# Designing a minibinder for a Saliceae transcription repressor

The target is a transcription repressor from Saliceae, possibly just one domain of it.

Target sequence: MAVSTYSHDPYMDFRRSMQEMVDARDLVDVKANWEYLHELLSSYLSLNPKSTHKFIVGAFADLLVSLLSTEMTEDGGRREEDFSSDGCGISRQCM

Starting binder: PPPKSPEEPFLIAVETILKKPNKNLKEIVIIFLKIFDKLEDAKTKEEKMKILEEAYKDMVKKYPELRKDLDKIFKKRKEWVKSQ

Structure prediction before any mutation:
């Protein structure tokens, strides 16, 4: 087995790691936690080679977008998947 | 003094936009990411200033309601480039 797991998808590695950090803090509100998020990005950049920094910034930007999309305190963030996972066929009445 | 870094102007831009009610936050964050990438690839202050001038014009055209904020953001980015 010669396949290495290093850098085969650095974006996904950073994205997943960042999500774990925000999940551990129950971070939901980007504005309220901006100082932490600022320091989080700075830490990743300082701890990783410059060649990976575009992946880090990209992952961080997608993290921010994801958090902003889920900051829906008005409806509780509940959602229903629409692809055919079983939802009792809303398209059942496809007429 | 603490080292300044190229990501600091990006973070300032994101913080500024996050304080505004804007339905296009996702698109704007992606645009700032693209500007950051271009600035990282640029080799000279002149290239970086040109990138910033073009990006400013494009963003003000697309988001005229953010002009005051974009003025502040791009002023800070230009100051960063000049201080290099």
């Amino acid at each position: 087995m010669a396949v290495s797991t290093y850098s085969h998808d650095p974006y996904m590695d950073f994205r997943r790691s960042m999500q774990e950090m925000v999940d551990a803090r129950d971070l939901v509100d980007v504005k309220a936690n901006w100082e932490y998020l600022h320091e989080l990005l700075s830490s990743y950049l300082s701890l990783n080679p410059k060649s990976t920094h575009k992946f880090i910034v990209g992952a961080f930007a997608d993290l921010l977008v994801s958090l902003l999309s889920t900051e829906m305190t008005e409806d509780g963030g509940r959602r229903e998947e629409d692809f055919s996972s079983d939802g009792c066929g809303i398209s059942r009445q496809c007429m | 003094p603490p080292p300044k870094s190229p990501e600091e102007p990006f973070l300032i831009a994101v913080e500024t936009i996050l304080k505004k009610p804007n339905k296009n936050l996702k698109e704007i964050v992606i645009i700032f990411l693209k500007i950051f990438d271009k600035l990282e690839d640029a080799k000279t202050k002149e290239e970086k200033m040109k990138i910033l001038e073009e990006a400013y014009k494009d963003m003000v055209k697309k988001y005229p309601e953010l002009r005051k904020d974009l003025d502040k953001i791009f002023k800070k980015r230009k100051e960063w480039v000049k201080s290099q």

Every structure and every conclusion about binding here comes from computational prediction, not measurement.

## 1. F10N+E15Q

In the binder's first helix, F10 rests against target V57, and E15 lies against target W34 and hydrogen-bonds to it. What happens with F10N+E15Q?

The variant ranks lower than the starting design and cannot be placed reliably on the target. Trading an aromatic ring for a small polar group may remove useful hydrophobic contact, though either replacement could be responsible.

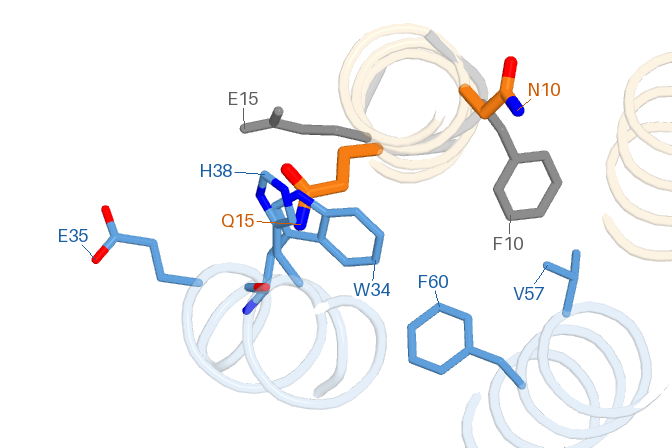
F10N+E15Q overlaid on the earlier pose near target W34, V57 and F60, with old side chains gray, new ones orange and target residues blue. The close-ups each come from a single predicted structure, whose polar contacts are dashed; the text goes by what most predictions agree on, which may be fewer bonds.

## 2. D37N

D37, in the binder's second helix, only grazes target K54. Does D37N, which removes its charge, matter?

It is predicted to be highly beneficial, and the variant becomes the current lead. N37 makes no consistent target contact. Elsewhere, binder K26 gains target L68 and S69, and binder V29 gains target L64, while binder E15 loses its hydrogen bond to target W34 and binder L18 leaves target L68. The effect seems indirect, since local contacts do not explain it.

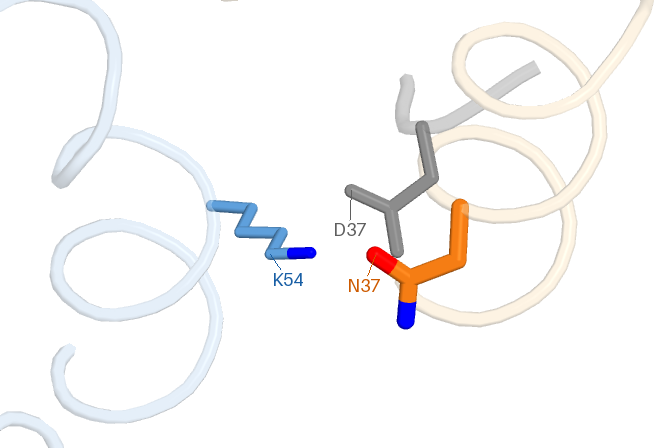
D37N beside target K54.

## 3. F10L+L25I

Binder F10 contacts target V57, and binder L25, in the second helix, contacts target L68. How does F10L+L25I fare?

The modelled interface deteriorates sharply. I25 still meets target L68, but L10 hardly reaches target V57. Binder V29 and I30 also lose target L64 and V65, respectively. Leucine may be too small to stand in for the ring, although isoleucine's different branching could contribute.

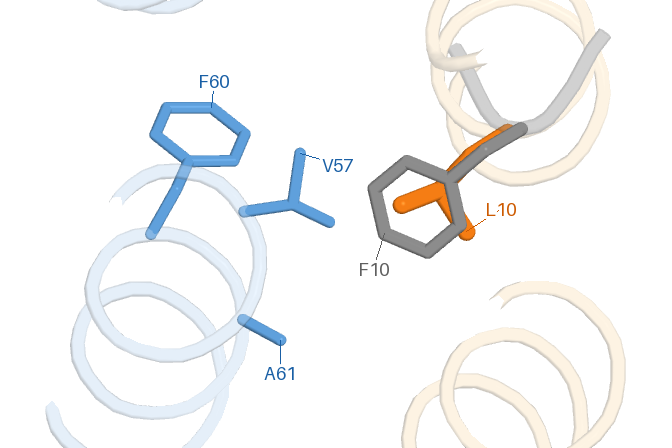
F10L near target V57, F60 and A61.

## 4. K26R+V29I

Binder K26 lies against target V65, L68 and S69, and binder V29 against target A61, L64 and V65. What does K26R+V29I do?

This variant is predicted to bind more weakly, and in a different pose. R26 contacts target G58 and forms a salt bridge with target D62, while I29 keeps target A61 and L64. The new charge pair may draw the helix away from its former seat.

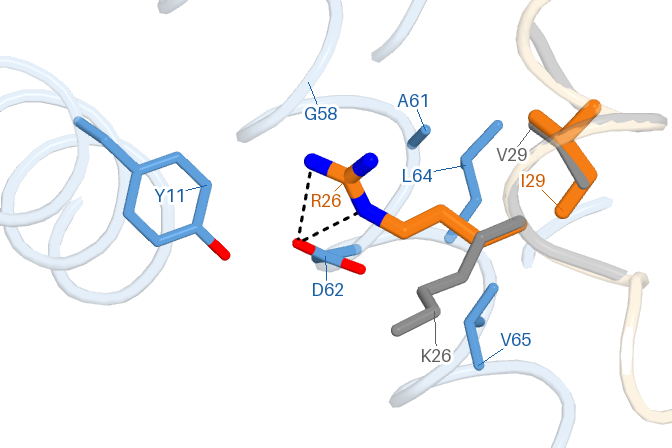
K26R+V29I near target G58, A61, D62 and L64, with the old binder overlaid on the new pose.

## 5. V29I+L33N

Binder V29 touches target A61, L64 and V65, and binder L33, a turn further on, covers target V57, G58 and A61. How does V29I+L33N compare with the current lead?

It ranks higher, and both replacements are carried forward. I29 keeps valine's partners, while N33 retains only target A61. Isoleucine may fill the hydrophobic patch more fully, or asparagine may sit more easily against the target helix. Since V29I is tolerated here, K26R becomes the likelier culprit in variant 4.

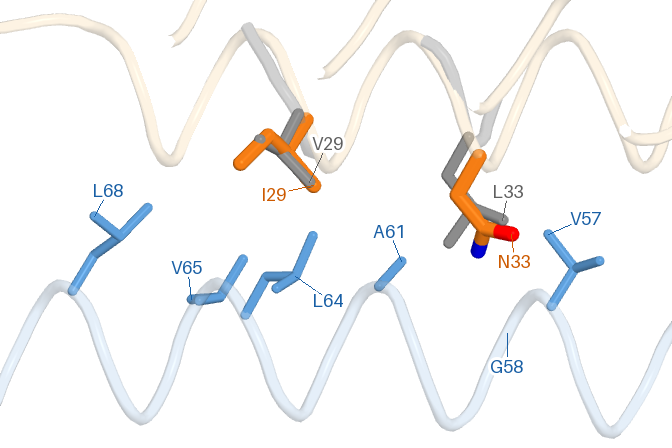
V29I+L33N facing target V57, G58, A61, L64 and V65.

## 6. L25F+N33S+E40Q

Along the binder's second helix, L25 meets target L68, N33 meets target A61, and E40 meets target K54. What follows from L25F+N33S+E40Q?

The modelled interface improves, making this the current lead. F25 contacts target L68 and M72, S33 only brushes target V57 and A61, and Q40 hydrogen-bonds to the backbone of target K50. Binder E7 and F10 gain target L41, and E7 bonds to target S42, while binder L18 and K26 lose some contacts. The larger ring and new hydrogen bonds may help, but their shares cannot be separated.

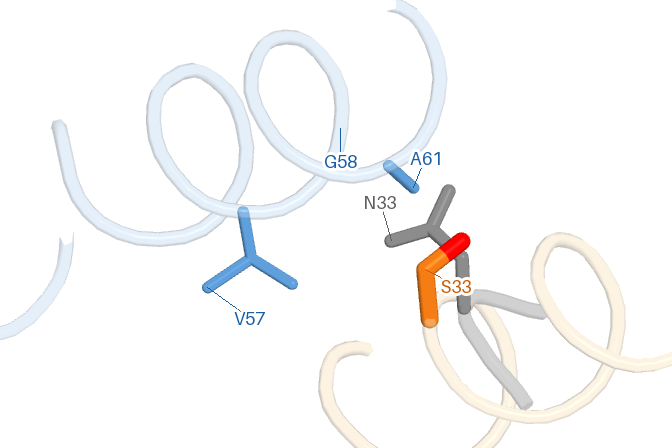
N33S near target V57, G58 and A61.

## 7. E7V+L11H+S33F

Binder E7 touches target L41 and L45 and hydrogen-bonds to target S42. Binder L11 nestles among target W34, H38, L41 and F60, and binder S33 skims target V57 and A61. What is the effect of E7V+L11H+S33F?

The combination is predicted to be very harmful, leaving no dependable binding arrangement. Valine cannot make the side-chain hydrogen bond, histidine brings polarity into a largely hydrophobic pocket, and phenylalanine may crowd the target helix. Any of these could account for the result.

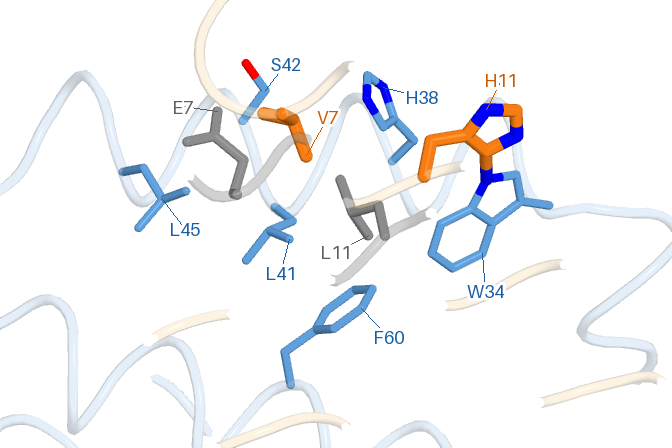
E7V+L11H near target W34, H38, L41, S42 and L45.

## 8. P9G+S33N

P9, in the binder's first helix, has no lasting target contact, and binder S33 lightly touches target V57 and A61. Where does P9G+S33N rank?

It ranks higher and takes over as the current lead. G9 also stays off the target, and N33 rests on target A61 again. Binder E7 exchanges target L41 and S42 for a hydrogen bond to target H53, and binder E15 regains its bond to target W34, though binder L11 loses target F60. Removing a rigid proline may let the helix settle differently, but the restored asparagine could matter as much.

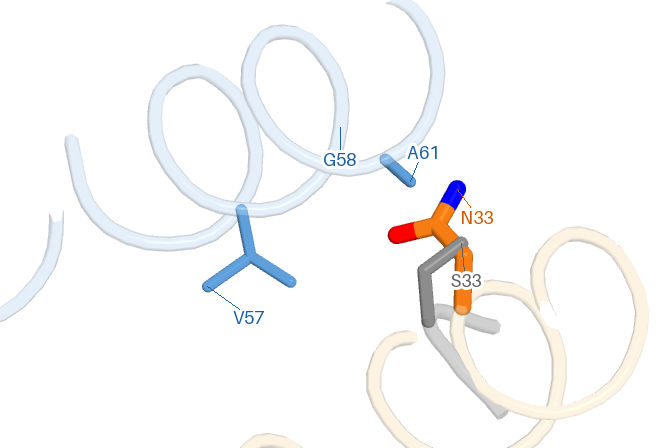
S33N near target V57, G58 and A61.

## 9. F10Y+E15I+F36R

Binder F10 contacts target L41 and V57, binder E15 hydrogen-bonds to target W34, and binder F36, in the second helix, contacts target K54 and V57. What comes of F10Y+E15I+F36R?

The variant is predicted to bind far more weakly, and its placement is uncertain. Tyrosine adds a hydroxyl to a hydrophobic contact, isoleucine gives up a hydrogen bond, and arginine puts positive charge near target K54. All are plausible costs.

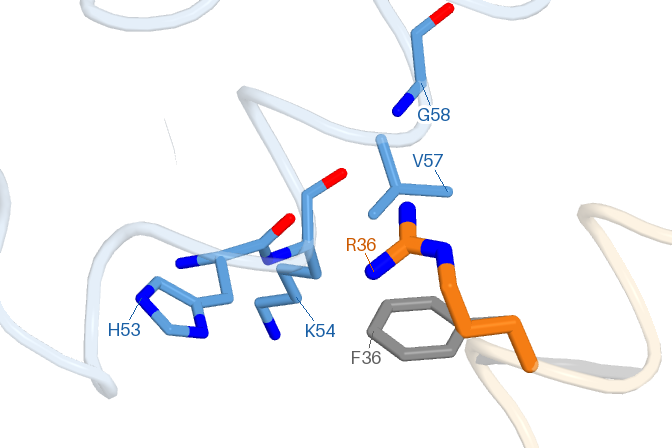
F36R overlaid on the earlier pose near target H53, K54 and V57.

## 10. E7N+F25D

Binder E7 lies against target L45 and H53, hydrogen-bonding to the latter, while binder F25 touches target K31 and L68. How does the design respond to E7N+F25D?

It ranks much lower. N7 keeps target L45 and the bond to target H53, but D25 scarcely reaches target L68. Binder E15 loses its bond to target W34, and binder L18 loses target V30. A short, charged side chain facing leucine is the likelier problem, though E7N is not cleared.

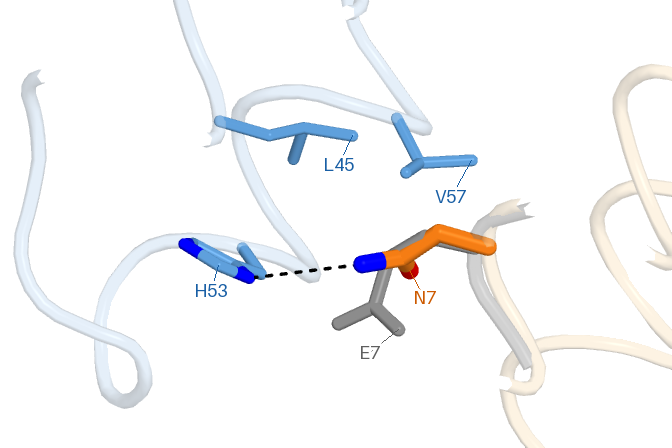
E7N near target L45, H53 and V57.

## 11. L11N+F36V

Binder L11 sits among target W34, H38 and L41, and binder F36 lies against target K54 and V57. What does L11N+F36V bring?

The pair is predicted to be strongly deleterious, and no trustworthy complex emerges. Asparagine is polar and valine is much smaller than phenylalanine, so both helices probably lose hydrophobic contact.

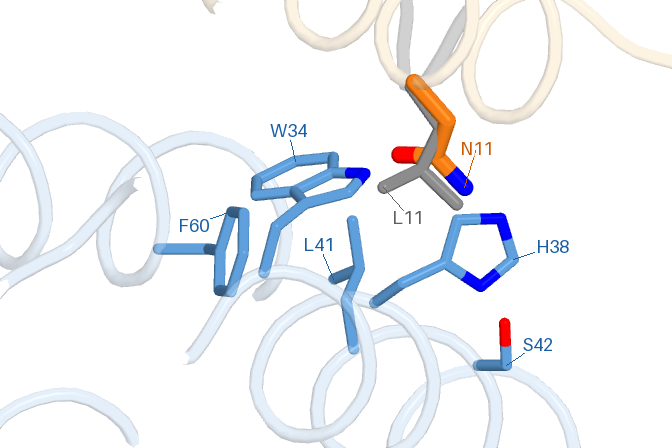
L11N overlaid on the earlier pose near target W34, H38 and L41.

## 12. L11R+F36M

The same binder residues are involved here, L11 at target W34, H38 and L41, and F36 at target K54 and V57. Do the longer side chains of L11R+F36M behave differently?

This variant also ranks far below the current lead, without a reliable fit. Burying arginine's charge in leucine's pocket is probably costly, and flexible methionine may not reproduce a flat ring's contact.

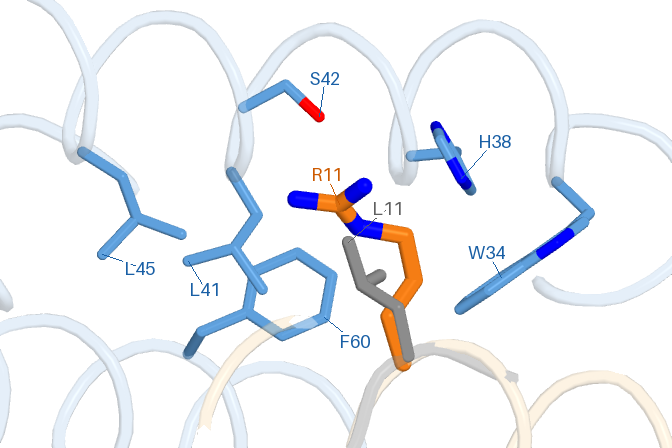
L11R overlaid on the earlier pose near target W34, H38, L41 and L45.

## 13. L11Q

What happens when L11Q alone changes the binder residue lodged among target W34, H38 and L41?

The variant is predicted to bind much more weakly, with no well-defined position on the target. This isolates position 11, where even an uncharged polar residue of similar size is poorly tolerated. A need for hydrophobic burial would also fit the results with histidine, asparagine and arginine.

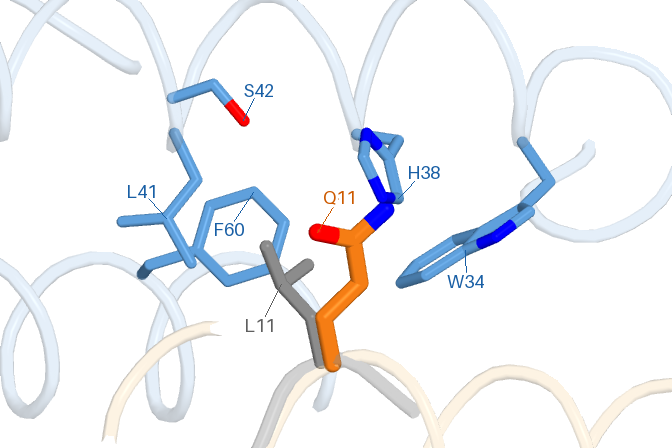
L11Q overlaid on the earlier pose near target W34, H38 and L41.

## 14. E7Y+F10L+P21A

Binder E7 contacts target L45 and H53, binder F10 contacts target L41 and V57, and P21, in the loop after the binder's first helix, grazes target K31. How does E7Y+F10L+P21A turn out?

It is predicted to be very harmful, and the binder's location becomes uncertain. F10L recurs from variant 3, again suggesting that the ring matters. A bulky tyrosine or a looser loop could also be to blame.

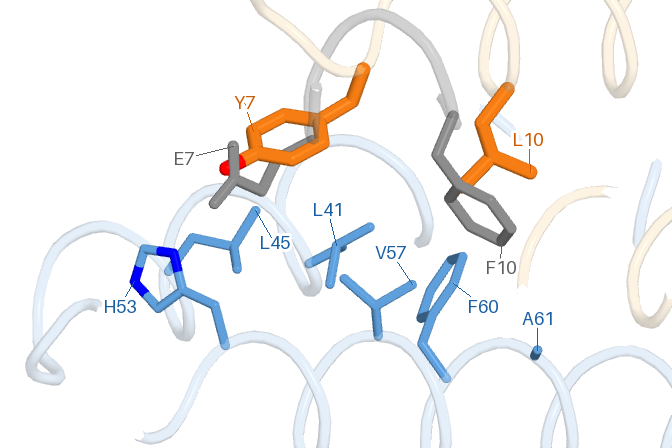
E7Y+F10L overlaid on the earlier pose near target L41, L45, H53 and V57.

## 15. L18H+P21T+F36M

L18, late in the binder's first helix, contacts target V30 and W34. Binder P21 brushes target K31, and binder F36 meets target K54 and V57. What results from L18H+P21T+F36M?

The design ranks much lower, and the prediction settles on no convincing arrangement. Histidine may be too polar for the valine and tryptophan surface, but the loop change and the lost ring cloud that reading.

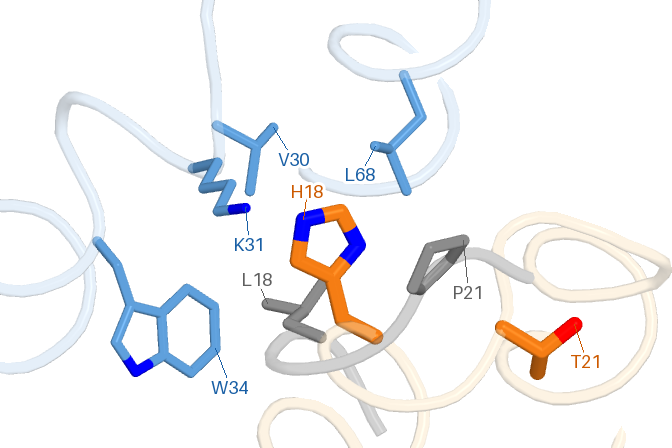
L18H+P21T near target V30, K31, W34 and L68.

## 16. V14I+K26V

Binder V14 touches target W34, while binder K26 stretches along target V65 and L68 and hydrogen-bonds to target S69. What does V14I+K26V change?

The modelled interface deteriorates greatly, and the binder adopts another pose. I14 now meets target V57, and V26 meets target W34. Valine lacks lysine's reach and polar tip, and both replacements tried at position 26 coincide with a shifted pose, so K26 may help set the alignment. Extra bulk at position 14 could contribute too.

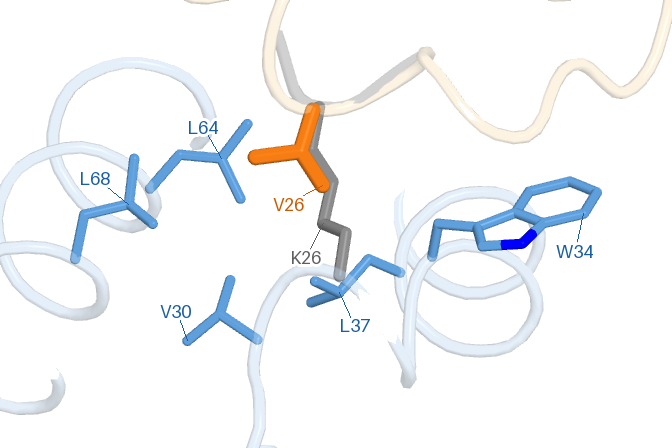
K26V near target V30, W34 and L68, with the old binder overlaid on the new pose.

## 17. F25L+Q40M

Binder F25 touches target K31 and L68, whereas binder Q40 has no persistent target contact in the current lead. How does F25L+Q40M perform?

The variant is predicted to bind more tightly and becomes the current lead. L25 keeps target L68, and M40 lies against target K50 and K54, although binder I29 loses target V65. Methionine can nestle along the hydrocarbon stems of lysines, which may explain the gain, but it is not tested alone.

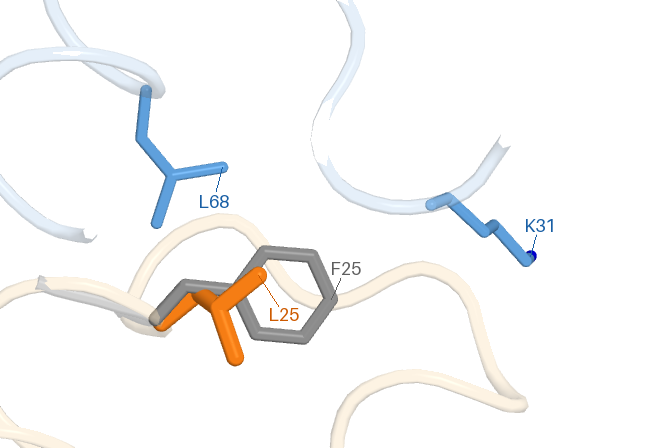
F25L near target K31 and L68.

## 18. E7D+N33M

Binder E7 touches target L45, hydrogen-bonds to target H53 and forms a salt bridge with target K50. Binder N33 rests on target A61. What is the effect of E7D+N33M?

The pair is predicted to be strongly deleterious. D7 keeps only target L45, M33 contacts target V57 and A61, and binder M40 loses target K50. Aspartate retains the charge but seems too short to reach glutamate's polar partners. Methionine may also be too bulky at position 33.

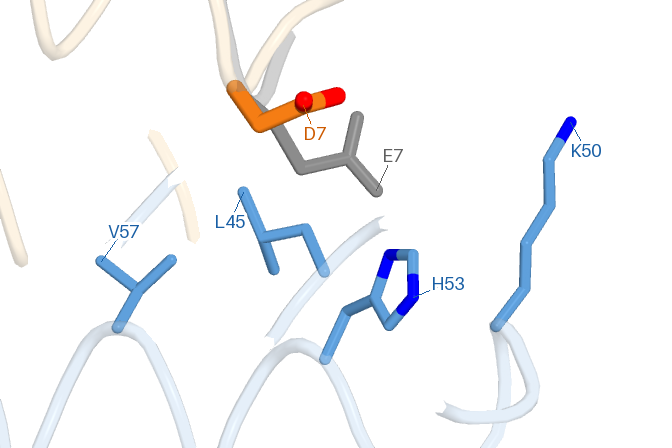
E7D near target L45, K50, H53 and V57.

## What the predictions favor

The best design overall is variant 17, which carries P9G+V29I+L33N+D37N+E40M relative to the start. It ranks far higher than the starting binder, and its interface is predicted with confidence.

Final binder: PPPKSPEEGFLIAVETILKKPNKNLKEIIIIFNKIFNKLMDAKTKEEKMKILEEAYKDMVKKYPELRKDLDKIFKKRKEWVKSQ

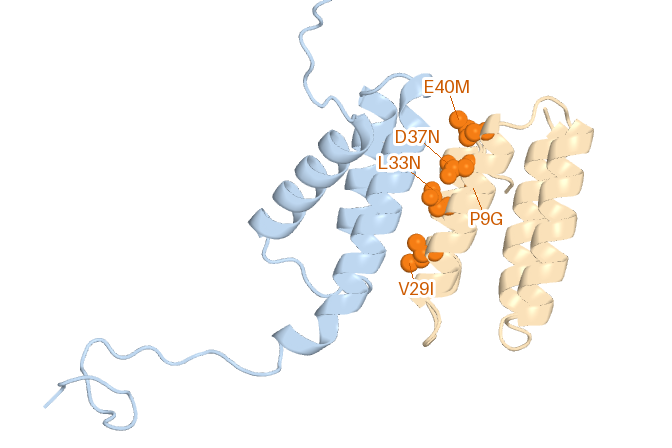
The final complex, with the target pale blue, the binder pale orange and side chains that differ from the start as orange spheres.

On the binder's first helix, the predictions favor hydrophobic side chains. The clearest case is L11, among target W34, H38 and L41. F10 covers target L41, V57 and F60, while V14 and L18 flank target W34. Glutamates supply polar contacts, E7 with target K50 and H53, and E15 with target W34.

On the second helix, they favor leucine or phenylalanine at position 25 against target L68, K26 reaching target S69, and I29 against target A61 and L64. Position 33, facing target A61, does well with a small polar residue, and F36 provides a ring against target H53, K54 and V57. Near target K54, neutral asparagine is clearly preferred to aspartate at position 37, and M40 offers a long nonpolar chain beside the salt bridge made by binder D41.

Above all, the predictions argue against polar or charged residues at binder position 11. They also disfavor replacing binder F10, F36 or K26, shortening E7, putting aspartate at position 25 and adding bulk at position 33, though these warnings come from combined replacements and are less certain.